# Reading the interface between a minibinder and a Sphingomonas PqqD protein

## The starting design

The starting design is an 88-residue minibinder that lays a short strand and two helices against a PqqD family protein from Sphingomonas.

Target: MNALTARRLPGLVEAEIDGELVALHIENGTCYSFNATAAHIWALLDRPRSVADICAALTADFDVDPATCGDQVVLLLRDLQKDGLAVLEGDQAASASR

Starting binder: QFYFSIEKFKKLDGGDDDYVKDEIDRILSILVALLKKYLDDEEAEEFIEEIREELEKAESEEDLEKIFEKFMEFFREHADEILEKQNQ

Predicted complex (target, then binder):
């Protein structure tokens, strides 16, 4: 039950090169390179999305194990949040990250 | 099987010099691609050419840090224009 939702934060300049998303966060000076599946997830975040919706889209387009998709998506989203690129919100697993 | 991957690049940290050069080349390639996408005027082209010359002459981490700082200064100077074009 992945009720967590994610949305982008502003400030990232980005381009797609050979199916790969490359980017610069202007204020912190960090460069990023997303692989094709991470770039697909980032594109889905043009509006707020739940982890469940992200996984549904990924399993439709990629050969992804549905049993592990949610955990891997959450890991990516937490990395994005740590760097200030996205925010991850939710009321279900909010009890102190068990 | 696939897995998600984000590759982050920061300012130069300690480490093997060969690995540092490879990462810097990737960072600069990313920065050049971003400039070319959003700024296609003569000023941006001249800046890219200047950076390429400095990169070919770079012999130390200090040289590479100065090149990176030059890029960041140029991006920040043009940030409003770049972000505006990205949102169109």
């Amino acid at each position: 039950m992945n009720a967590l939702t994610a949305r982008r934060l502003p400030g990232l300049v980005e381009a797609e090169i050979d199916g790969e998303l490359v980017a610069l966060h202007i204020e912190n000076g960090t460069c990023y390179s997303f692989n094709a599946t991470a770039a697909h997830i980032w594109a889905l975040l043009d509006r707020p999305r739940s982890v469940a919706d992200i996984c549904a889209a990924l399993t439709a387009d990629f050969d992804v194990d549905p049993a592990t998709c949610g955990d891997q998506v959450v890991l990516l989203l937490r990395d994005l949040q740590k760097d200030g690129l996205a925010v991850l919100e939710g009321d279900q697993a909010a009890s102190a990250s068990r | 099987q696939f897995y998600f991957s984000i590759e982050k690049f920061k300012k130069l940290d300690g480490g093997d010099d060969d690995y540092v050069k490879d990462e810097i080349d990737r960072i600069l390639s990313i920065l050049v691609a971003l400039l070319k996408k959003y700024l296609d005027d003569e000023e941006a082209e001249e800046f890219i050419e200047e950076i390429r010359e400095e990169l070919e002459k770079a012999e130390s981490e200090e040289d590479l840090e100065k090149i990176f700082e030059k890029f960041m200064e140029f991006f920040r100077e043009h940030a409003d224009e770049i972000l505006e074009k990205q949102n169109q």

Every structure and binding effect described here is computed, and however believable, none has been measured.

The binder's strand pairs with the target's C31 and S33. Just before it, the binder's F4 sits among the target's T37, I41, L58, Q72, V73 and L76. Binder helices 1 and 3 cover a largely nonpolar patch that includes the target's V13, V22, L24 and I26.

Each mutant is compared with the baseline, the best design so far. Residues belong to the binder unless marked as the target's.

## The strand and the two helices

What does I6V/K8S/M72T do? On the strand, I6 touches the target's F34, L76 and L80, while K8 meets target Y32 and pairs with target D83. In helix 3, M72 rests on target L24, I26 and G29.

Result: The mutant ranks lower. V6 trades target L80 for Y32, S8 loses the salt bridge, and T72 reaches only target G29. Shorter side chains may cover too little, though no one change can be blamed.

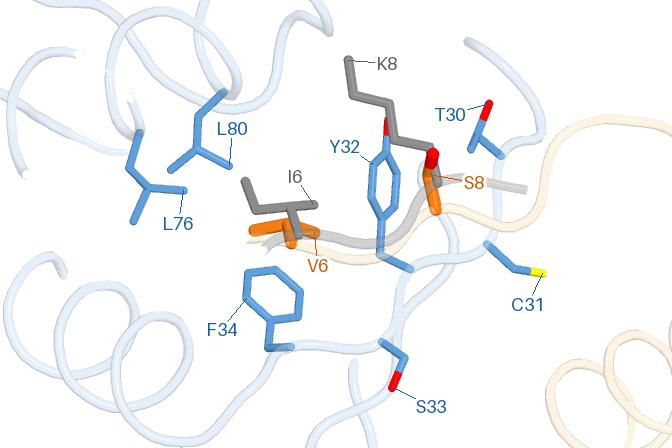
I6V and K8S near target Y32, F34, L76 and L80, with old side chains gray, new ones orange and target residues blue. Only one of the repeated predictions is pictured each time, with dashes for its possible hydrogen bonds; some don't hold up in repeat predictions, and the text doesn't count them.

How does E7L compare? E7 makes a backbone hydrogen bond with target S33.

Result: It ranks about the same, and the baseline stays. L7 bonds to and touches target C31 instead, suggesting that the strand shifts its pairing at little cost.

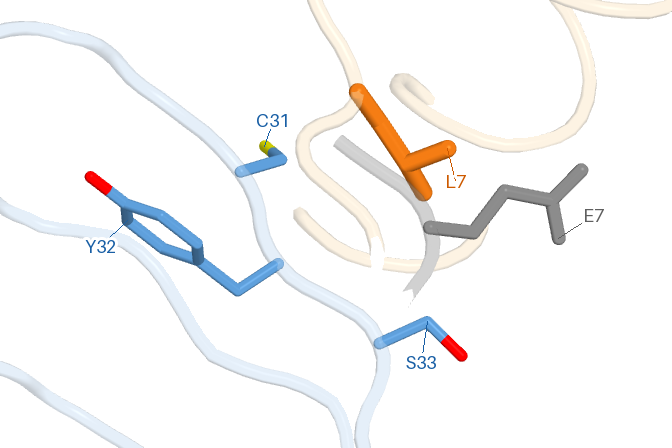
E7L beside target C31, Y32 and S33, with the old binder laid onto the new pose.

What follows from R26K/L34F/R76Y? In helix 1, R26 grazes target E20 and S33, and L34 lies against target V13, E14, A15, A23 and L24. In helix 3, R76 hydrogen-bonds to the backbone of target I26 and E27.

Result: By the model, this mutant is far less likely to bind. Its placement is too uncertain to read contacts from. Crowding by F34 is one possibility that the combination cannot test.

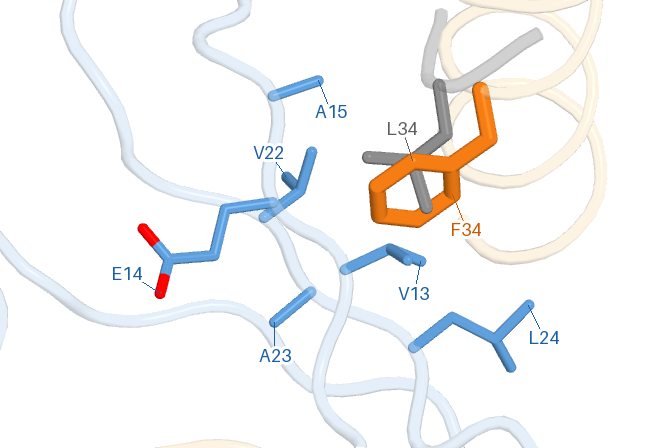
L34F with target V13, E14, A15, A23 and L24.

How does I6F/I30L/A33K fare? I6 touches target F34, L76 and L80; in helix 1, I30 meets target V22 and C31, and A33 meets target I17.

Result: A weaker binder is expected. F6 moves to target Y32 and D79, L30 loses target C31, and L34 loses target A23 and L24. K33 gains a salt bridge to target D18, apparently too little to offset the lost packing.

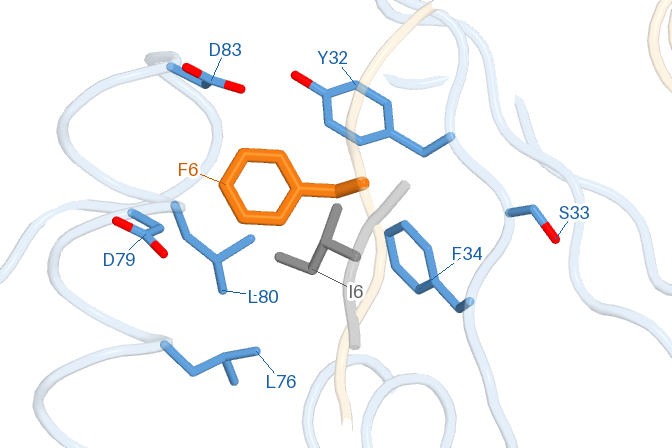
I6F among target Y32, F34, L76, D79 and L80.

What about F68Q/M72L/Q86K, all in helix 3? F68 brushes target G29, and M72 covers target L24, I26 and G29. Q86 touches target V13 and hydrogen-bonds to the backbone of target L12 and E14.

Result: This combination ranks lower. Q68 makes no lasting contact, and L72 keeps only target G29. K86 pairs with target E14 but approaches the positive target R8. Either repulsion or lost packing could contribute.

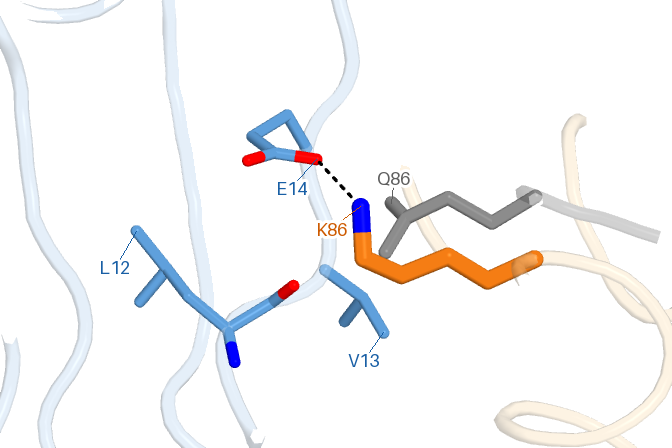
Q86K beside target L12, V13 and E14.

## The helix ends and the far end of the strand

What does I82L do alone? I82, in helix 3, rests against target V13.

Result: The mutant is expected to be a stronger binder and becomes the baseline. L82 hardly reaches target V13, so local contacts do not explain the gain. Farther away, F2 meets target F62, and the backbones of Y3 and S5 add hydrogen bonds to target T37 and N35, respectively.

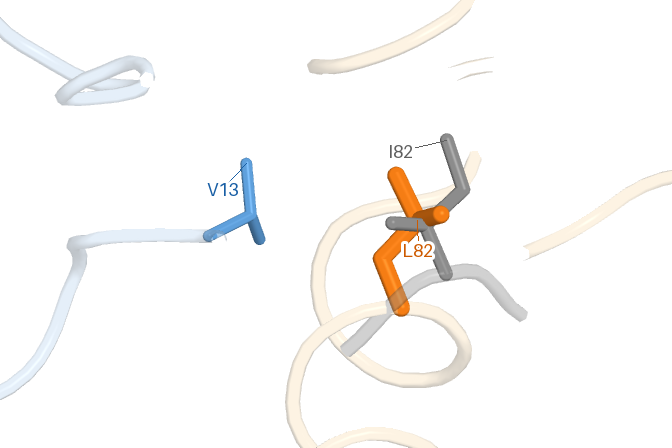
I82L next to target V13.

Does reversing a charge with K10E matter? K10, on the strand, touches target T30.

Result: The ranking is essentially unchanged, so K10 stays. E10 touches the same neutral residue, which suggests little charge preference here.

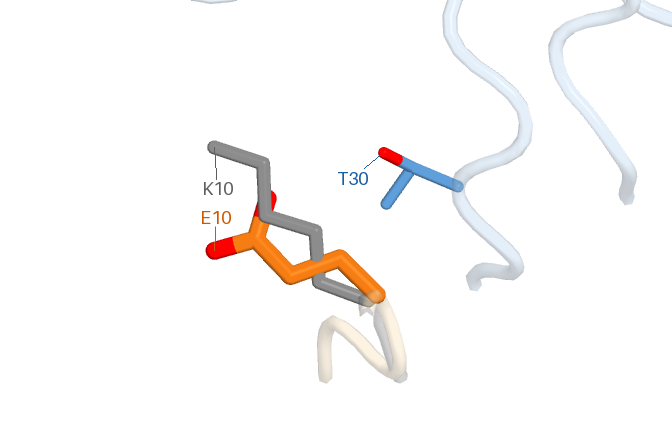
K10E next to target T30.

How does K11A/L34I/K36R compare? Loop residue K11 and helix residue K36 have no persistent target contacts, while L34 now touches target V13, E14, A15 and L24.

Result: The model finds it more likely to bind, and all three changes enter the baseline. A11 forms a backbone hydrogen bond with target G29, I34 settles on target V13, A23 and L24, and R36 stays clear. Longer strand pairing or a better helix fit may help.

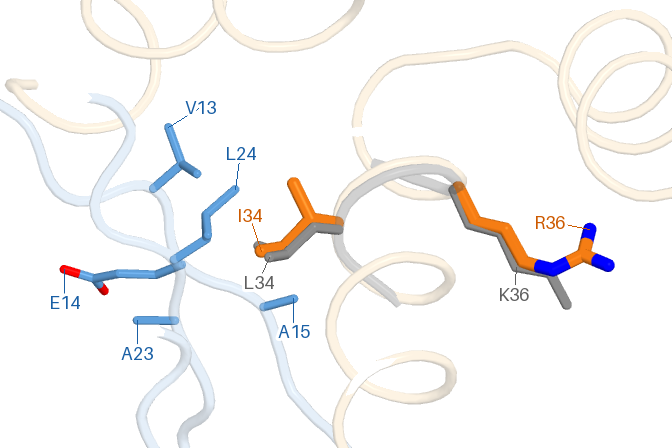
L34I and K36R, with target V13, E14, A15, A23 and L24.

## The N-terminal loop and other sites

What happens with F4Y/F9A/A33N? F4 fills its pocket between the target's helices, F9 touches and backbone-pairs with target C31, and A33 meets target I17.

Result: It ranks far lower. Y4 keeps only target L76, A9 loses its hold on the target, and S5 loses its bonds to target N35. N33 still touches target I17. The loop and strand appear to loosen together.

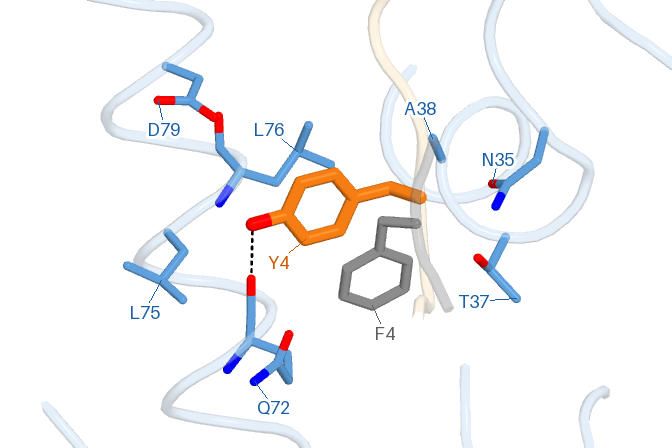
F4Y near target T37, Q72, L76 and D79.

What does S5F/F71M/A79K do? S5 touches target N35 and bonds to it through the backbone. In helix 3, F71 has no regular target contact, and A79 touches target I26.

Result: This mutant ranks higher and becomes the baseline. F5 keeps the bonds to target N35, M71 stays off the target, and K79 adds a salt bridge to target E27. Y3 gains target V64, D65 and Q72 as F2 loses contacts. The charge pair and rearranged loop are both plausible contributors.

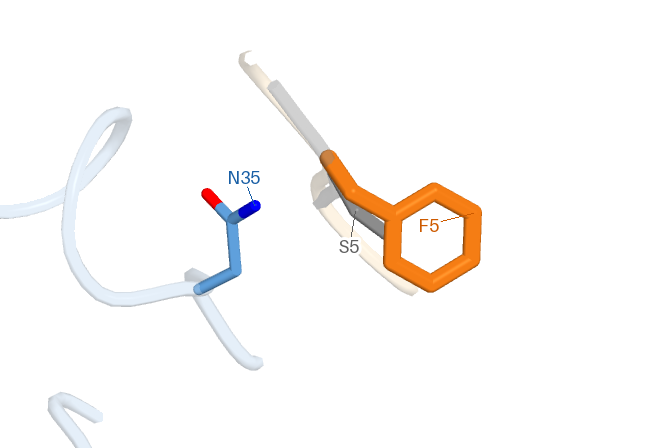
S5F beside target N35.

How does I6V/K10R/Q86Y fare? I6 now touches target Y32, F34 and L76, and K10 skims target G29 and T30. Q86 bonds to the backbone of target L12 and E14.

Result: A much weaker binder is expected. V6 loses target L76, R10 comes away from the target, and Y86 keeps the backbone bond only to target L12, though it also hydrogen-bonds to target E14. K8 loses a salt bridge to target D79. Several small losses may add up.

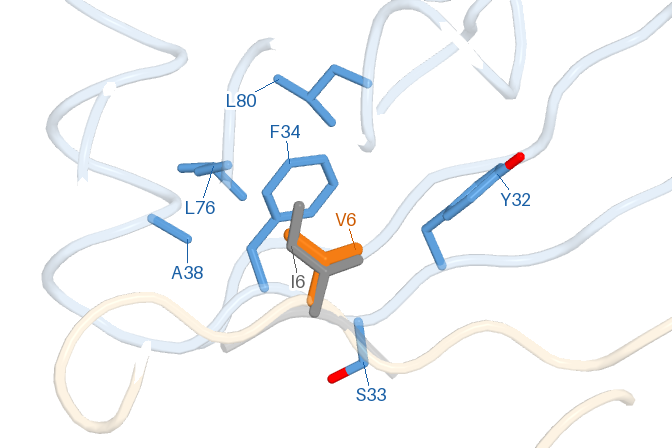
I6V among target Y32, F34, L76 and L80.

What does F4Y do by itself? F4 is enclosed by target T37, I41, L58, Q72, V73 and L76.

Result: By the model, binding is less likely. Y4 retains only target L76 and hydrogen-bonds to target D79, while Y3 loses its recent contacts. The mostly nonpolar pocket probably suits a hydroxyl poorly, so the ring turns elsewhere.

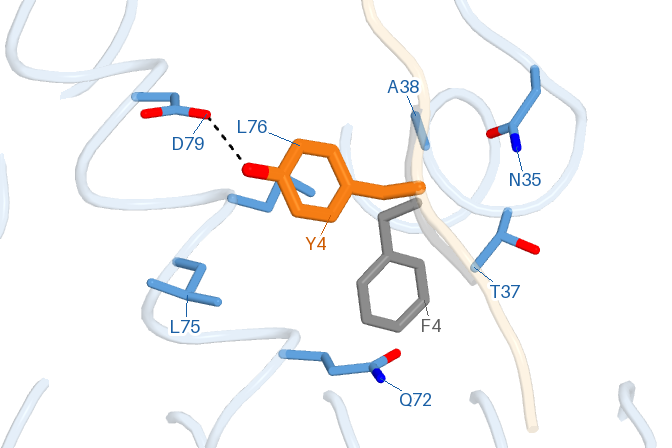
F4Y with target T37, Q72, L76 and D79.

Does D40T matter? D40 lies in a loop with no sustained target contact.

Result: The mutant ranks lower. T40 also stays off the target, leaving no direct explanation. A11 loses its bond to target G29, which may reflect an indirect effect on the binder's shape.

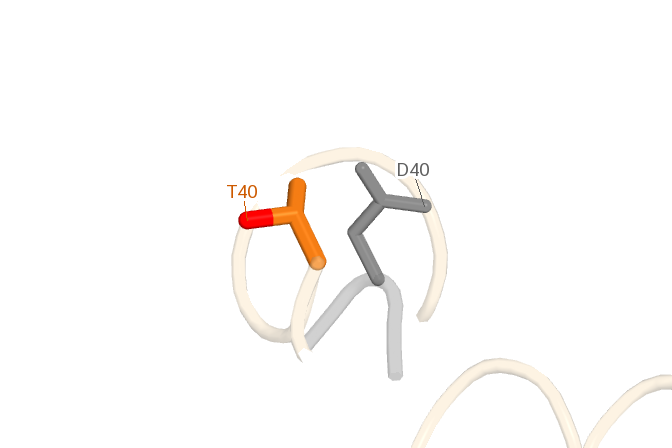
D40T, with no target residue close enough to draw.

How does F4W/M72F/R76N compare? F4 occupies its pocket, M72 lies on target L24, I26 and G29, and R76 now only grazes target I26.

Result: It is expected to bind more weakly. W4 touches target A38, Q72 and L76 and bonds to the backbone of target Q72, but misses target I41, L58 and V73. F72 and N76 make no lasting contacts. The larger rings may fit poorly, though their effects cannot be separated.

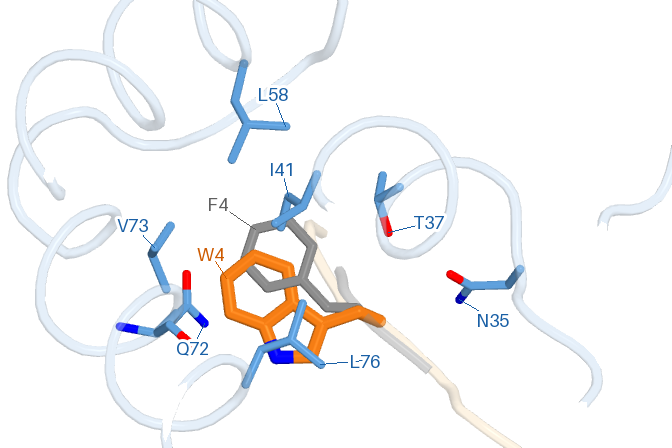
F4W with target I41, L58, Q72, V73 and L76.

## The helices along the target's strands

What follows from F5L/I30A/Q86Y? F5 bonds to target N35, and I30 touches target V22 and C31. Q86 meets target V13 and the backbone of target L12 and E14.

Result: The model rates it less likely to bind. L5 keeps its bonds, A30 loses target C31, and Y86 shifts toward target P10, G11 and I26. Y3 also loses contacts. Either helix change could be responsible, and F5L is not ruled out.

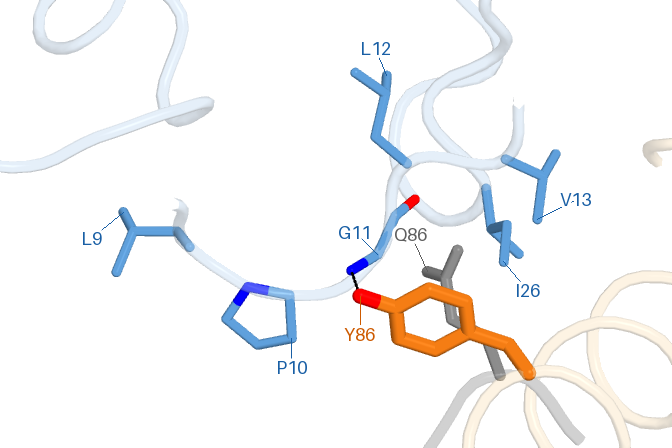
Q86Y near target P10, G11, V13 and I26, with the old binder laid onto the new pose.

What does Q86Y do alone? Q86 touches target V13 and E14 and bonds to the backbone of target L12 and E14.

Result: It ranks lower. Y86 keeps the packing and hydrogen-bonds to target E14, but both backbone bonds disappear, as do two of Y3's hydrogen bonds. Glutamine's amide can both donate and accept, and probably matches this stretch of backbone better.

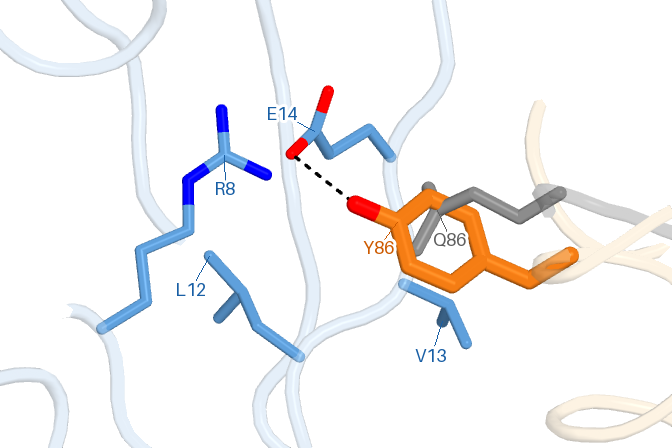
Q86Y beside target L12, V13 and E14.

How does E7Q/A33V/K37E fare? E7 backbone-pairs with target S33, while A33 and K37 in helix 1 touch target I17 and A15, respectively.

Result: The mutant is expected to be a far weaker binder. All three positions keep their contacts, so these do not explain the drop. Y3 loses two hydrogen bonds, and K8 loses its salt bridge to target D79. E37 might be repelled by the target's nearby E14 and E16.

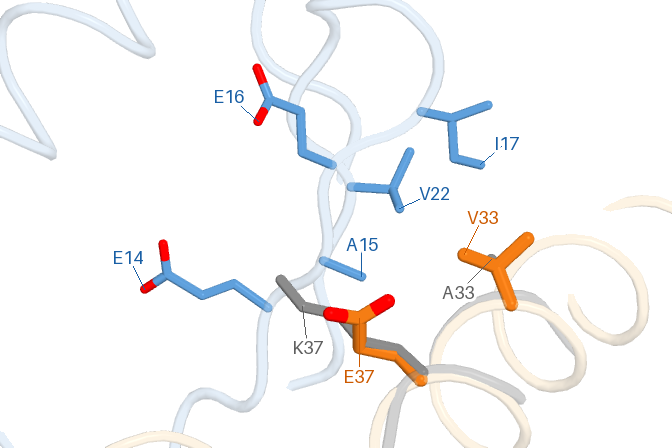
A33V and K37E near target E14, A15, E16 and I17.

## What this target wants from a binder

The best design carries S5F/K11A/L34I/K36R/F71M/A79K/I82L. It ranks far higher than the start, and its predicted interface is confident.

Final binder: QFYFFIEKFKALDGGDDDYVKDEIDRILSILVAILRKYLDDEEAEEFIEEIREELEKAESEEDLEKIFEKMMEFFREHKDELLEKQNQ

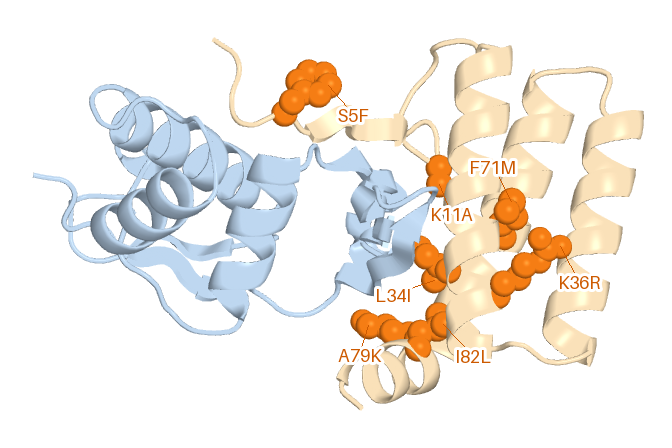
The final complex, with the target pale blue, the binder pale orange and side chains that differ from the start as orange spheres.

The predictions favor phenylalanine at binder position 4, seated between the target's helices. They also favor backbone pairing from F5, E7, F9 and A11 to the target's N35, S33, C31 and G29, respectively, with I6 packed against target Y32, F34 and L76.

On the helices, the favored design uses nonpolar I30, L31, I34, M72 and F75 to cover the target's V13, V22, L24 and I26, and leucine beats isoleucine at 82. Around this patch, Q86 bonds to the target's backbone. K8, R26 and K79 meet the acidic target residues D79 and D83, E20, and E27, respectively.

Single changes argue against tyrosine at 4 or 86 and threonine at 40, while E7L and K10E are tolerated. Replacing I6, I30, A33 or M72, or making position 37 acidic, also looks unfavorable in the predictions, but that evidence comes only from combined changes.